# Tuning a nanobody against a Flavobacteriales plasmid stabilization protein

The starting design was a nanobody (VHH) modelled against a mostly helical surface of a plasmid stabilization protein from Flavobacteriales. All structures and outcomes described here were computed, so they are plausible predictions that remain untested by experiment.

Target sequence: MKIVWEDRALSDLKNAISFIKLQSPKNAEMVLEKLIKLSESLSNMPYKFPKEPVYNRENIRFVTKWSFKIIYQVENEMIIILRIFSIHQNPDKILE

Starting nanobody: QVQLQESGGGLVQAGGSLRLSCAASGSTFTDYVFGWYRQAPGKEREFVAAIFGDGDAIYRDSVKGRFTISRDNAKNTVYLQMNSLKPEDTAVYYCAAVLNSLSSNDIYWGQGTQVTVSS

Co-folded model of the target and the binder:
């Protein structure tokens, strides 16, 4: 399956990474790598993660890692990354 | 490479207000995410607030409702409005900037401005 990022999701990722950079460029690099790898893994059994309750559609799912929530859509032969939400709180706790 | 200069610090009584300014130069202001950090004597530097290019802001819990970060793209300036100041807000306040890009890890810091809150 192909992974496609909507503009809003790419903006979400840039903002999250920029926020972490302000505290630790090393952590930002590691977080970016891990979030990209997680997103790429979604093509393997894409329905194994829960349905996203606000969208409430069978083909819109979410996965969490640390304080991040990735919302994605399964459409044809594509995984479309819709949003990346984070807990916008103390930067020291973003990786908990 | 953006250059940052803070101003607006000083001495204020508890319950008072101050507005800090961070003037940015030497680069395209709108490409950056800005933050305010503070450091009290003998303590680690701590996050206070950040503002993204779209105007969204994030705050440390202890300053939510009292502090407001804003940016003026026409003046290339970031502000921190500090209301209901407490003695524990006493610190050197630093402006910081990072390029809003996945390919850059550079952080730029101002030299700091002292805020002292007396009871």
């Amino acid at each position: 399956m192909k992974i496609v990022w909507e503009d809003r999701a790419l903006s979400d990722l840039k903002n999250a990474i920029s926020f972490i950079k302000l505290q630790s460029p090393k952590n930002a690099e590691m977080v970016l790598e891990k979030l990209i790898k997680l997103s790429e893994s979604l093509s393997n059994m894409p329905y194994k993660f829960p349905k996203e309750p606000v969208y409430n559609r069978e083909n819109i799912r979410f996965v969490t890692k640390w304080s991040f929530k990735i919302i994605y859509q399964v459409e044809n032969e594509m995984i479309i990354i819709l949003r990346i939400f984070s807990i916008h709180q103390n930067p020291d706790k973003i990786l908990e | 490479q953006v250059q940052l200069q803070e101003s607006g610090g000083g001495l204020v009584q508890a319950g008072g207000s101050l507005r800090l300014s961070c003037a940015a130069s030497g680069s395209t202001f709108t490409d950056y995410v800005f933050g305010w950090y503070r450091q009290a004597p003998g303590k680690e530097r701590e996050f206070v607030a950040a503002i993204f290019g779209d105007g969204d802001a994030i705050y440390r819990d202890s300053v939510k409702g009292r502090f407001t970060i804003s940016r003026d793209n026409a003046k290339n300036t970031v502000y921190l409005q500090m209301n209901s100041l407490k003695p524990e807000d006493t610190a050197v306040y630093y402006c910081a900037a990072v390029l809003n890009s996945l390919s850059s890890n550079d952080i730029y810091w101002g030299q700091g401005t002292q805020v002292t809150v007396s009871s």

Numbering runs sequentially along each chain, without an antibody scheme. The nanobody's Phe47, Ala50, Phe52 and Ile58 gathered around target Phe19, while its Tyr37, Val98 and Ile107 met target Leu22. The CDR3 loop made hydrogen bonds to target Lys21 through the backbone of Leu99, Ser101 and Ser104. In the same loop, Asn100 bonded to target Asn15 and Ser18, and Leu102 lay against target Leu13, Lys14, Ile17 and Leu32. This was the first working design, and every mutation was made in the nanobody.

## 1. Position 52

Histidine in place of Phe52 was strongly disfavored by the calculation. The CDR2 phenylalanine had rested against target Asn15 and Phe19. Histidine is smaller and more polar, so it may have been a poorer partner for Phe19, but the variant could not be placed reliably enough to show this.

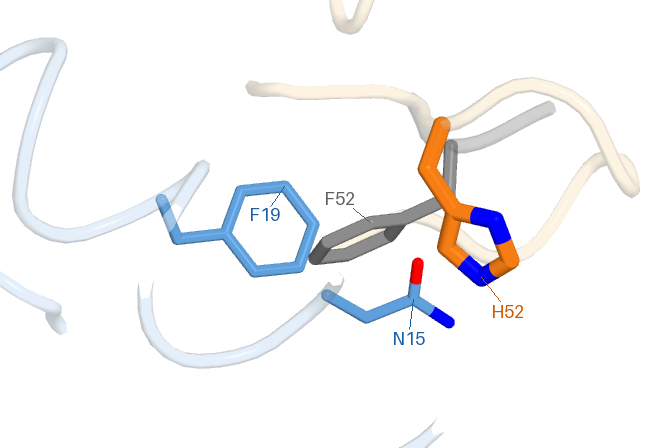
Histidine in place of Phe52 near target Asn15 and Phe19, with the old side chain gray, the new one orange and target residues blue. Each close-up shows one of several predicted models, with close polar atoms joined by dashes; some don't hold up in repeat predictions, and the text doesn't count them.

## 2. Positions 99 and 105

With threonine in place of Leu99 and aspartate in place of Asn105, predicted affinity decreased sharply. In CDR3, Leu99 had bonded to target Lys21 through its backbone, and Asn105 had only grazed target Lys21, Pro25 and Glu29. No dependable pose emerged. Aspartate might have repelled Glu29, but neither mutation was tested alone.

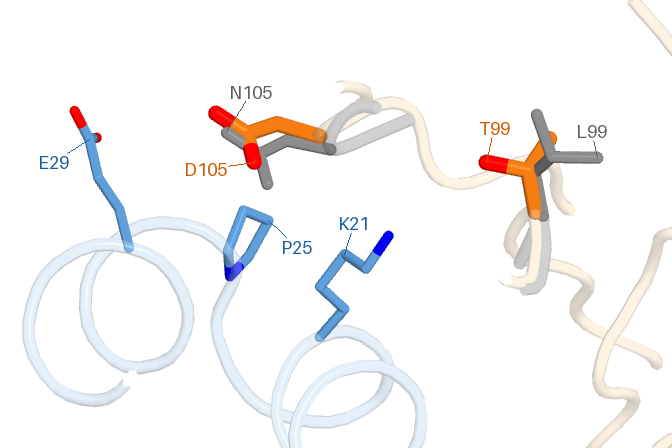
Threonine in place of Leu99 and aspartate in place of Asn105, with target Lys21, Pro25 and Glu29.

## 3. Position 58

Methionine in place of Ile58 left predicted affinity about the same. The longer, flexible CDR2 side chain stayed on target Phe19 and also reached Gln89, while the nanobody's Tyr37 gained packing and a hydrogen bond with target Gln23. These additions brought no clear benefit, and isoleucine stayed.

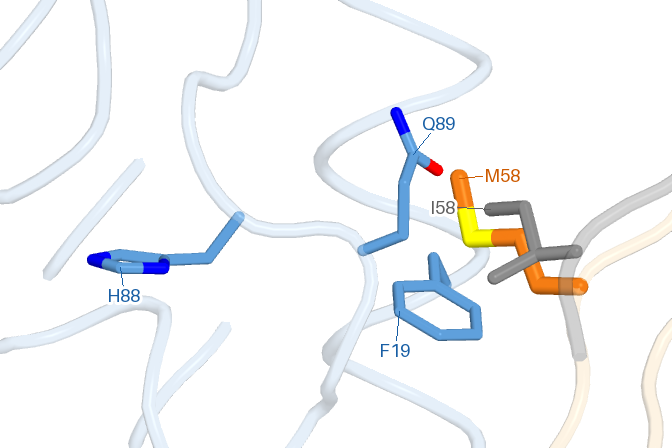
Methionine in place of Ile58, with target Phe19, His88 and Gln89.

## 4. Positions 50 and 58

A variant with tryptophan in place of Ala50 and methionine in place of Ile58 was predicted to bind far worse. Both original CDR2 residues had touched target Phe19, and the new arrangement was uncertain. Because methionine alone had been neutral, tryptophan was the likely cause, probably through its bulk.

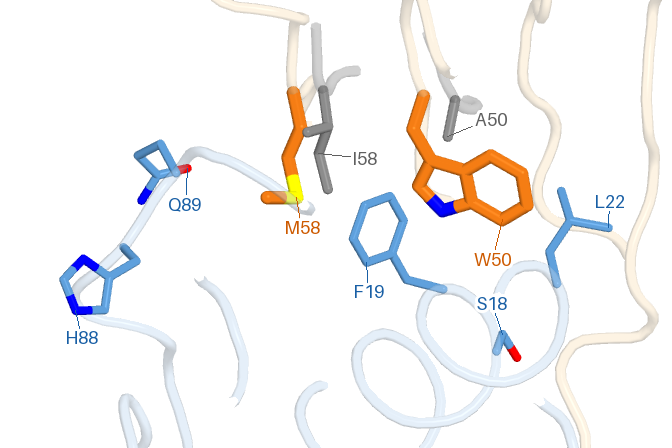
Tryptophan in place of Ala50 and methionine in place of Ile58, with target Phe19, Leu22 and Gln89.

## 5. Positions 58 and 97

Alanine in place of Ile58, together with asparagine in place of Ala97, made little difference to the calculation. Even alanine touched target Phe19 and Gln89, while position 97 in CDR3 still only brushed target Leu22. The nanobody's Tyr37 lost its hydrogen bond to the Leu22 backbone without evident net cost. Neither mutation was kept.

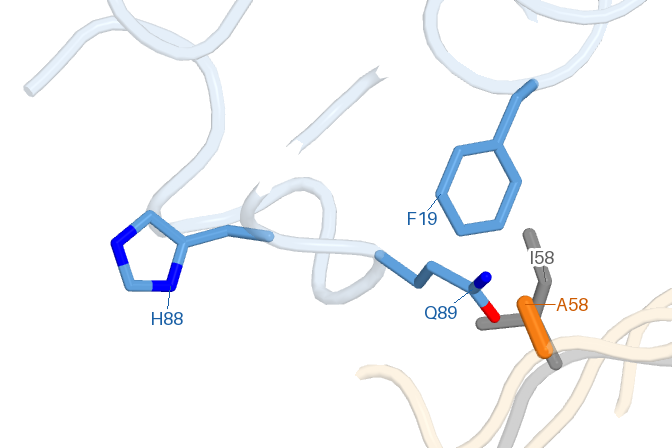
Alanine in place of Ile58, with target Phe19, His88 and Gln89.

## 6. Position 58

Glutamine in place of Ile58 was neither favored nor disfavored by the calculation. It maintained contact with target Phe19, and the nanobody's Asn100 newly touched target Lys14. Position 58 thus appeared tolerant of both size and polarity. The working design was unchanged.

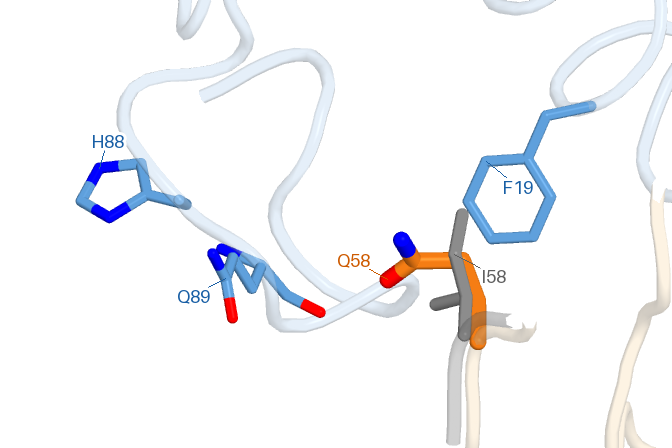
Glutamine in place of Ile58, with target Phe19, His88 and Gln89.

## 7. Positions 52 and 101

With tryptophan in place of Phe52 and glycine in place of Ser101, predicted affinity decreased. Tryptophan preserved the old contacts and added a hydrogen bond to target Asn15, and the glycine backbone bonded to target Ser18 as well as Lys21. However, the nanobody's Val33 parted from target Ser18, and its Leu102 from target Leu13. A larger ring or a looser CDR3 could have disturbed the fit.

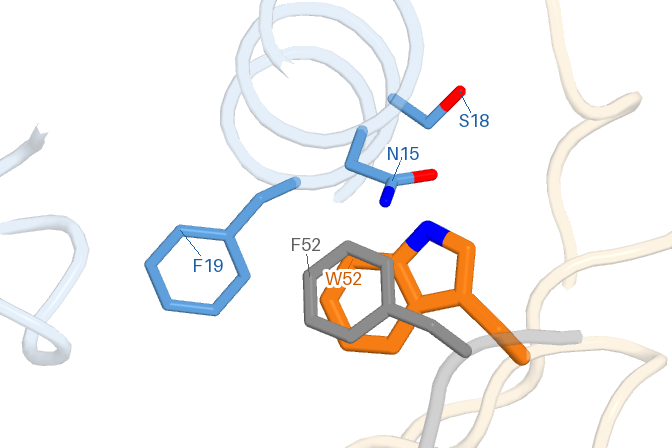
Tryptophan in place of Phe52, with target Asn15, Ser18 and Phe19.

## 8. Position 33

Isoleucine in place of Val33 gave essentially unchanged predicted binding. Either side chain at this CDR1 position leaned on target Ser18. The extra carbon found no new partner, and valine was retained.

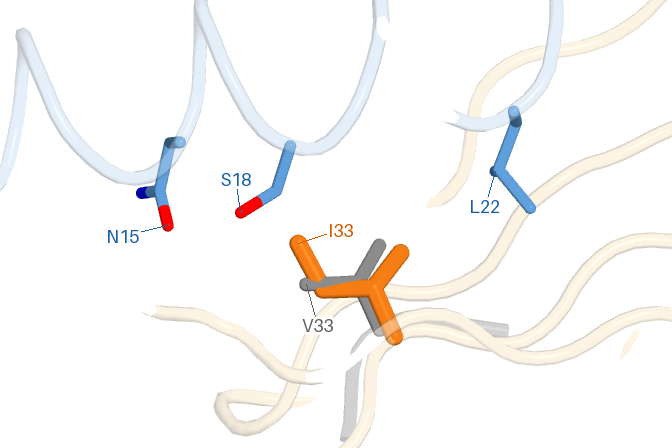
Isoleucine in place of Val33, with target Asn15, Ser18 and Leu22.

## 9. Position 105

Tyrosine in place of Asn105 was favored by the calculation. Where asparagine had skimmed the surface, tyrosine lay against target Ile17, Lys21, Pro25, Ala28 and Glu29. A broad ring can cover both nonpolar residues and the carbon stems of charged ones, which probably explained the gain. This variant became the working design.

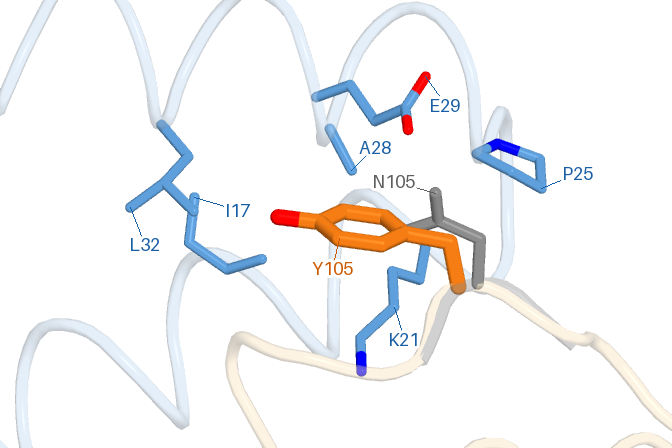
Tyrosine in place of Asn105, with target Ile17, Lys21, Pro25, Ala28 and Glu29.

## 10. Position 98

Histidine in place of Val98 caused a large decrease in predicted affinity. This CDR3 valine had nestled among target Ser18, Lys21 and Leu22, at the middle of the site. The variant had no trustworthy pose, but a bigger, polar ring plausibly did not fit there.

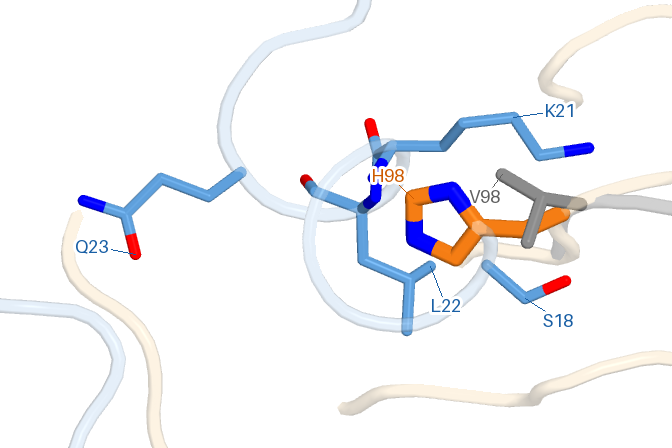
Histidine in place of Val98, overlaid on the working design's pose, with target Ser18, Lys21 and Leu22.

## 11. Position 96

With tryptophan in place of Ala96, the nanobody was predicted to bind much worse. The alanine, at the base of CDR3, had made only glancing contact with target Leu22, and the variant's contacts could not be established. Tryptophan may have crowded the interface or distorted the loop.

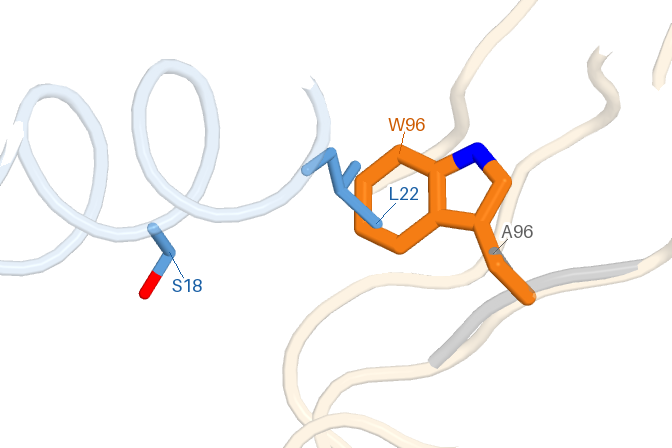
Tryptophan in place of Ala96, overlaid on the working design's pose, with target Ser18 and Leu22.

## 12. Position 50

Valine in place of Ala50 increased predicted affinity. Alanine had reached only target Phe19, whereas valine spanned Phe19 and Leu22. Together with the earlier tryptophan variant, this suggested a hydrophobic gap with room for modest growth. Val50 joined Tyr105 in the working design.

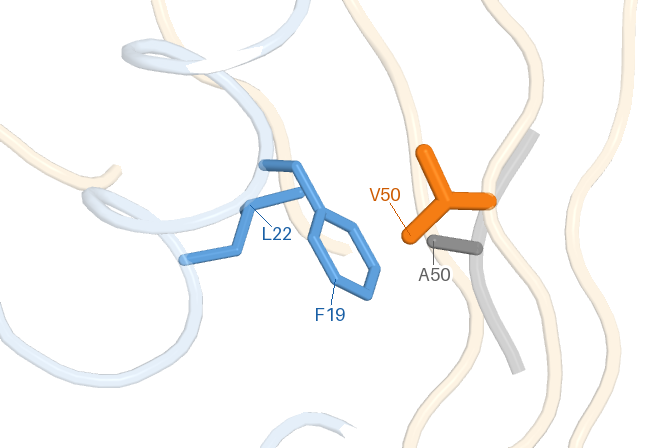
Valine in place of Ala50, with target Phe19 and Leu22.

## 13. Positions 98 and 101

Threonine in place of both Val98 and Ser101 left predicted affinity roughly level. Thr98, shaped much like valine, preserved the packing on target Ser18, Lys21 and Leu22 and added a hydrogen bond to Lys21. Thr101 kept the backbone bond to that lysine, while the nanobody's Tyr105 lost touch with target Pro25. Gains and losses may have cancelled, and neither mutation was adopted.

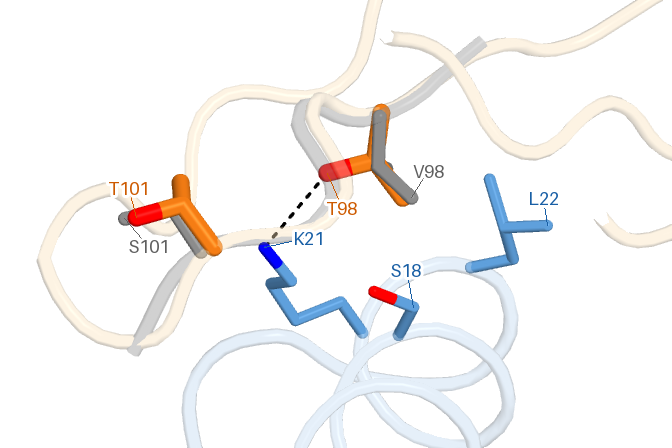
Threonine in place of Val98 and Ser101, with target Ser18, Lys21 and Leu22.

## 14. Positions 101 and 107

The variant with asparagine in place of Ser101 and valine in place of Ile107 was predicted to bind better. Asn101 supplemented its backbone bond to target Lys21 with a further hydrogen bond. Ile107 had by then been touching target Lys21, Leu22 and Pro25, whereas the shorter valine touched only Pro25. The added bond or reduced crowding could have helped, but the two CDR3 mutations were not separated. Both entered the working design.

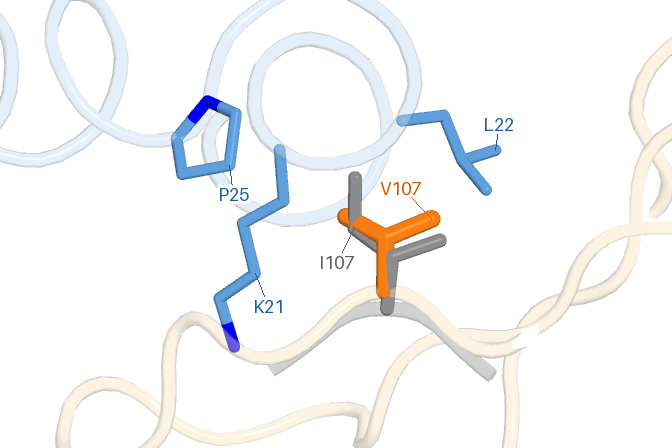
Valine in place of Ile107, with target Lys21, Leu22 and Pro25.

## 15. Position 105

Phenylalanine in place of Tyr105 had no appreciable effect on predicted affinity. Tyrosine now rested on target Lys21, Ala28 and Glu29, and phenylalanine did the same. The ring therefore seemed to matter more than its hydroxyl. Tyrosine was kept.

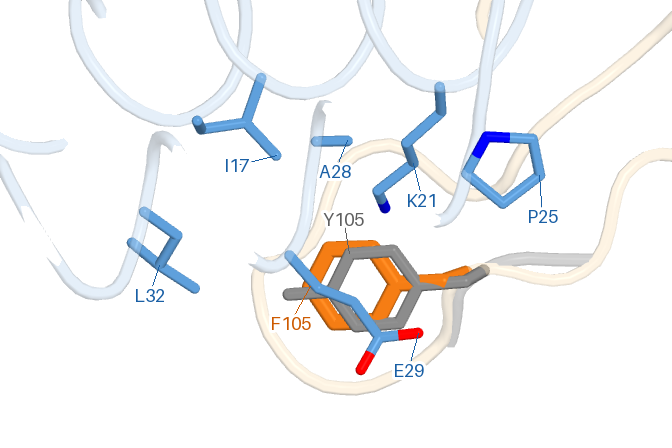
Phenylalanine in place of Tyr105, with target Lys21, Ala28 and Glu29.

## 16. Position 97

Isoleucine in place of Ala97 was heavily disfavored by the calculation. Alanine had scarcely met target Leu22 and the variant gave no reliable complex, so the contacts did not explain the result. Since asparagine had been tolerated in variant 5, isoleucine's branching next to the backbone may have mattered more than size.

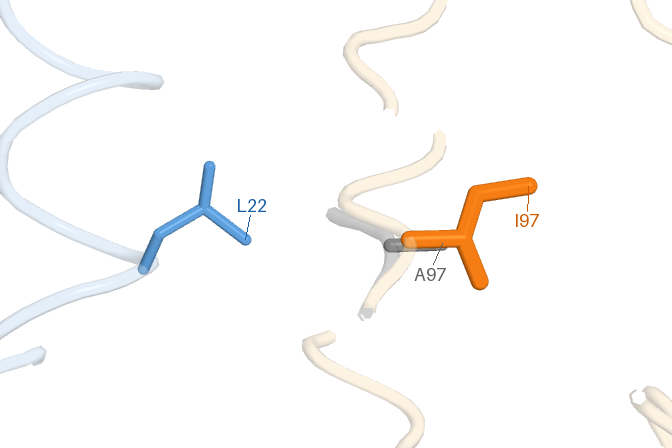
Isoleucine in place of Ala97, overlaid on the working design's pose, with target Leu22.

## 17. Position 52

Histidine in place of Phe52, now tried in the current working design, decreased predicted affinity, though less severely than in variant 1. Histidine stayed against target Asn15 but lost Phe19. This supported the idea that phenylalanine's packing against that aromatic ring was valuable.

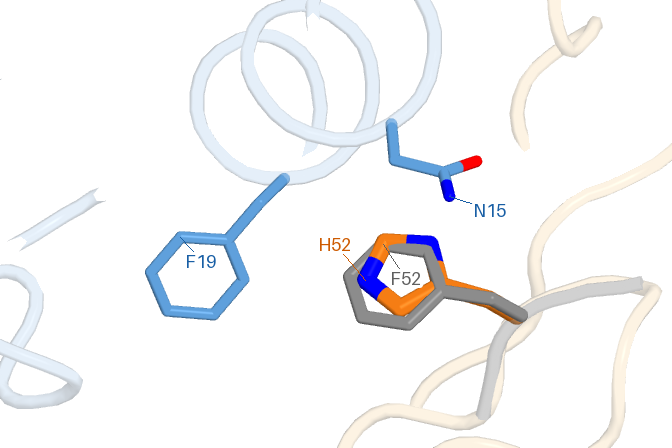
Histidine in place of Phe52, with target Asn15 and Phe19.

## 18. Positions 52 and 105

With isoleucine in place of Phe52 and arginine in place of Tyr105, the nanobody was predicted to bind worse. Isoleucine still touched target Asn15 and Phe19. Arginine formed a salt bridge with target Glu29 but gave up packing on Lys21 and Ala28, and the nanobody's Asn101 lost its added bond to Lys21. The charge pair apparently could not offset the other changes, although neither mutation could be blamed alone.

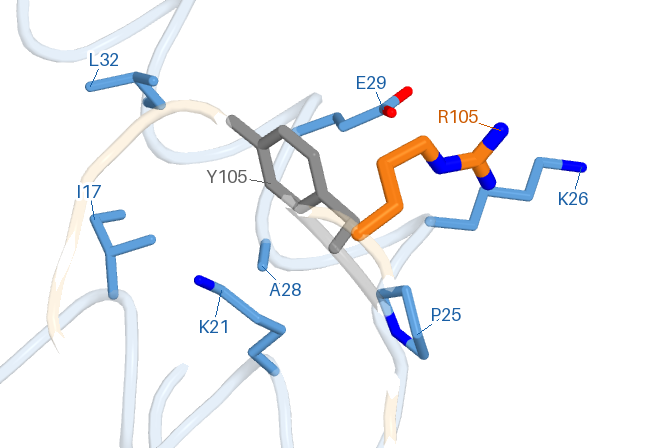
Arginine in place of Tyr105, with target Lys21, Ala28 and Glu29.

## The resulting design

The best design was variant 14, which carried valine in place of Ala50, asparagine in place of Ser101, tyrosine in place of Asn105 and valine in place of Ile107. It was predicted to bind far better than the starting nanobody, with a confidently modelled interface.

Final nanobody: QVQLQESGGGLVQAGGSLRLSCAASGSTFTDYVFGWYRQAPGKEREFVAVIFGDGDAIYRDSVKGRFTISRDNAKNTVYLQMNSLKPEDTAVYYCAAVLNNLSSYDVYWGQGTQVTVSS

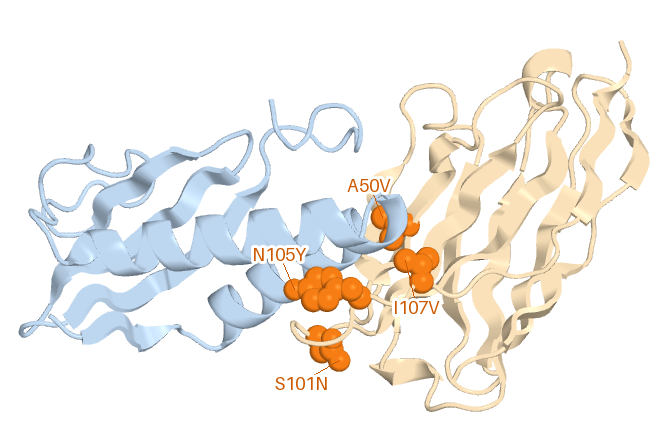
The whole final complex, with the target pale blue, the nanobody pale orange and the side chains that differ from the start as orange spheres.

## What this target wants from a binder

Around target Phe19 and Leu22, the predictions favored closely sized hydrophobic side chains: valine at nanobody position 50 and phenylalanine at 52. Position 98 suited a compact, branched residue, valine or possibly threonine. Framework Tyr37 and Phe47 also lined this patch but were never varied.

Around target Lys21, the favored design combined CDR3 backbone hydrogen bonds with Asn101 and Val107, which were tested only as a pair. It also placed an aromatic ring at 105 across target Lys21, Ala28 and Glu29, where tyrosine and phenylalanine served about equally. The nanobody's Asn100 and Leu102 supplied further polar and hydrophobic contacts, though their importance went untested. Position 58 was permissive, and 33 accepted isoleucine.

The calculation argued against histidine at 52 or 98, tryptophan at 96 and probably at 50, and isoleucine at 97. Variants with a charge at 105, or with tryptophan or isoleucine at 52, were also disfavored, though each carried a second mutation. Overall, the predictions favored filling available space without crowding it, and an extra hydrogen bond or salt bridge did not guarantee a gain.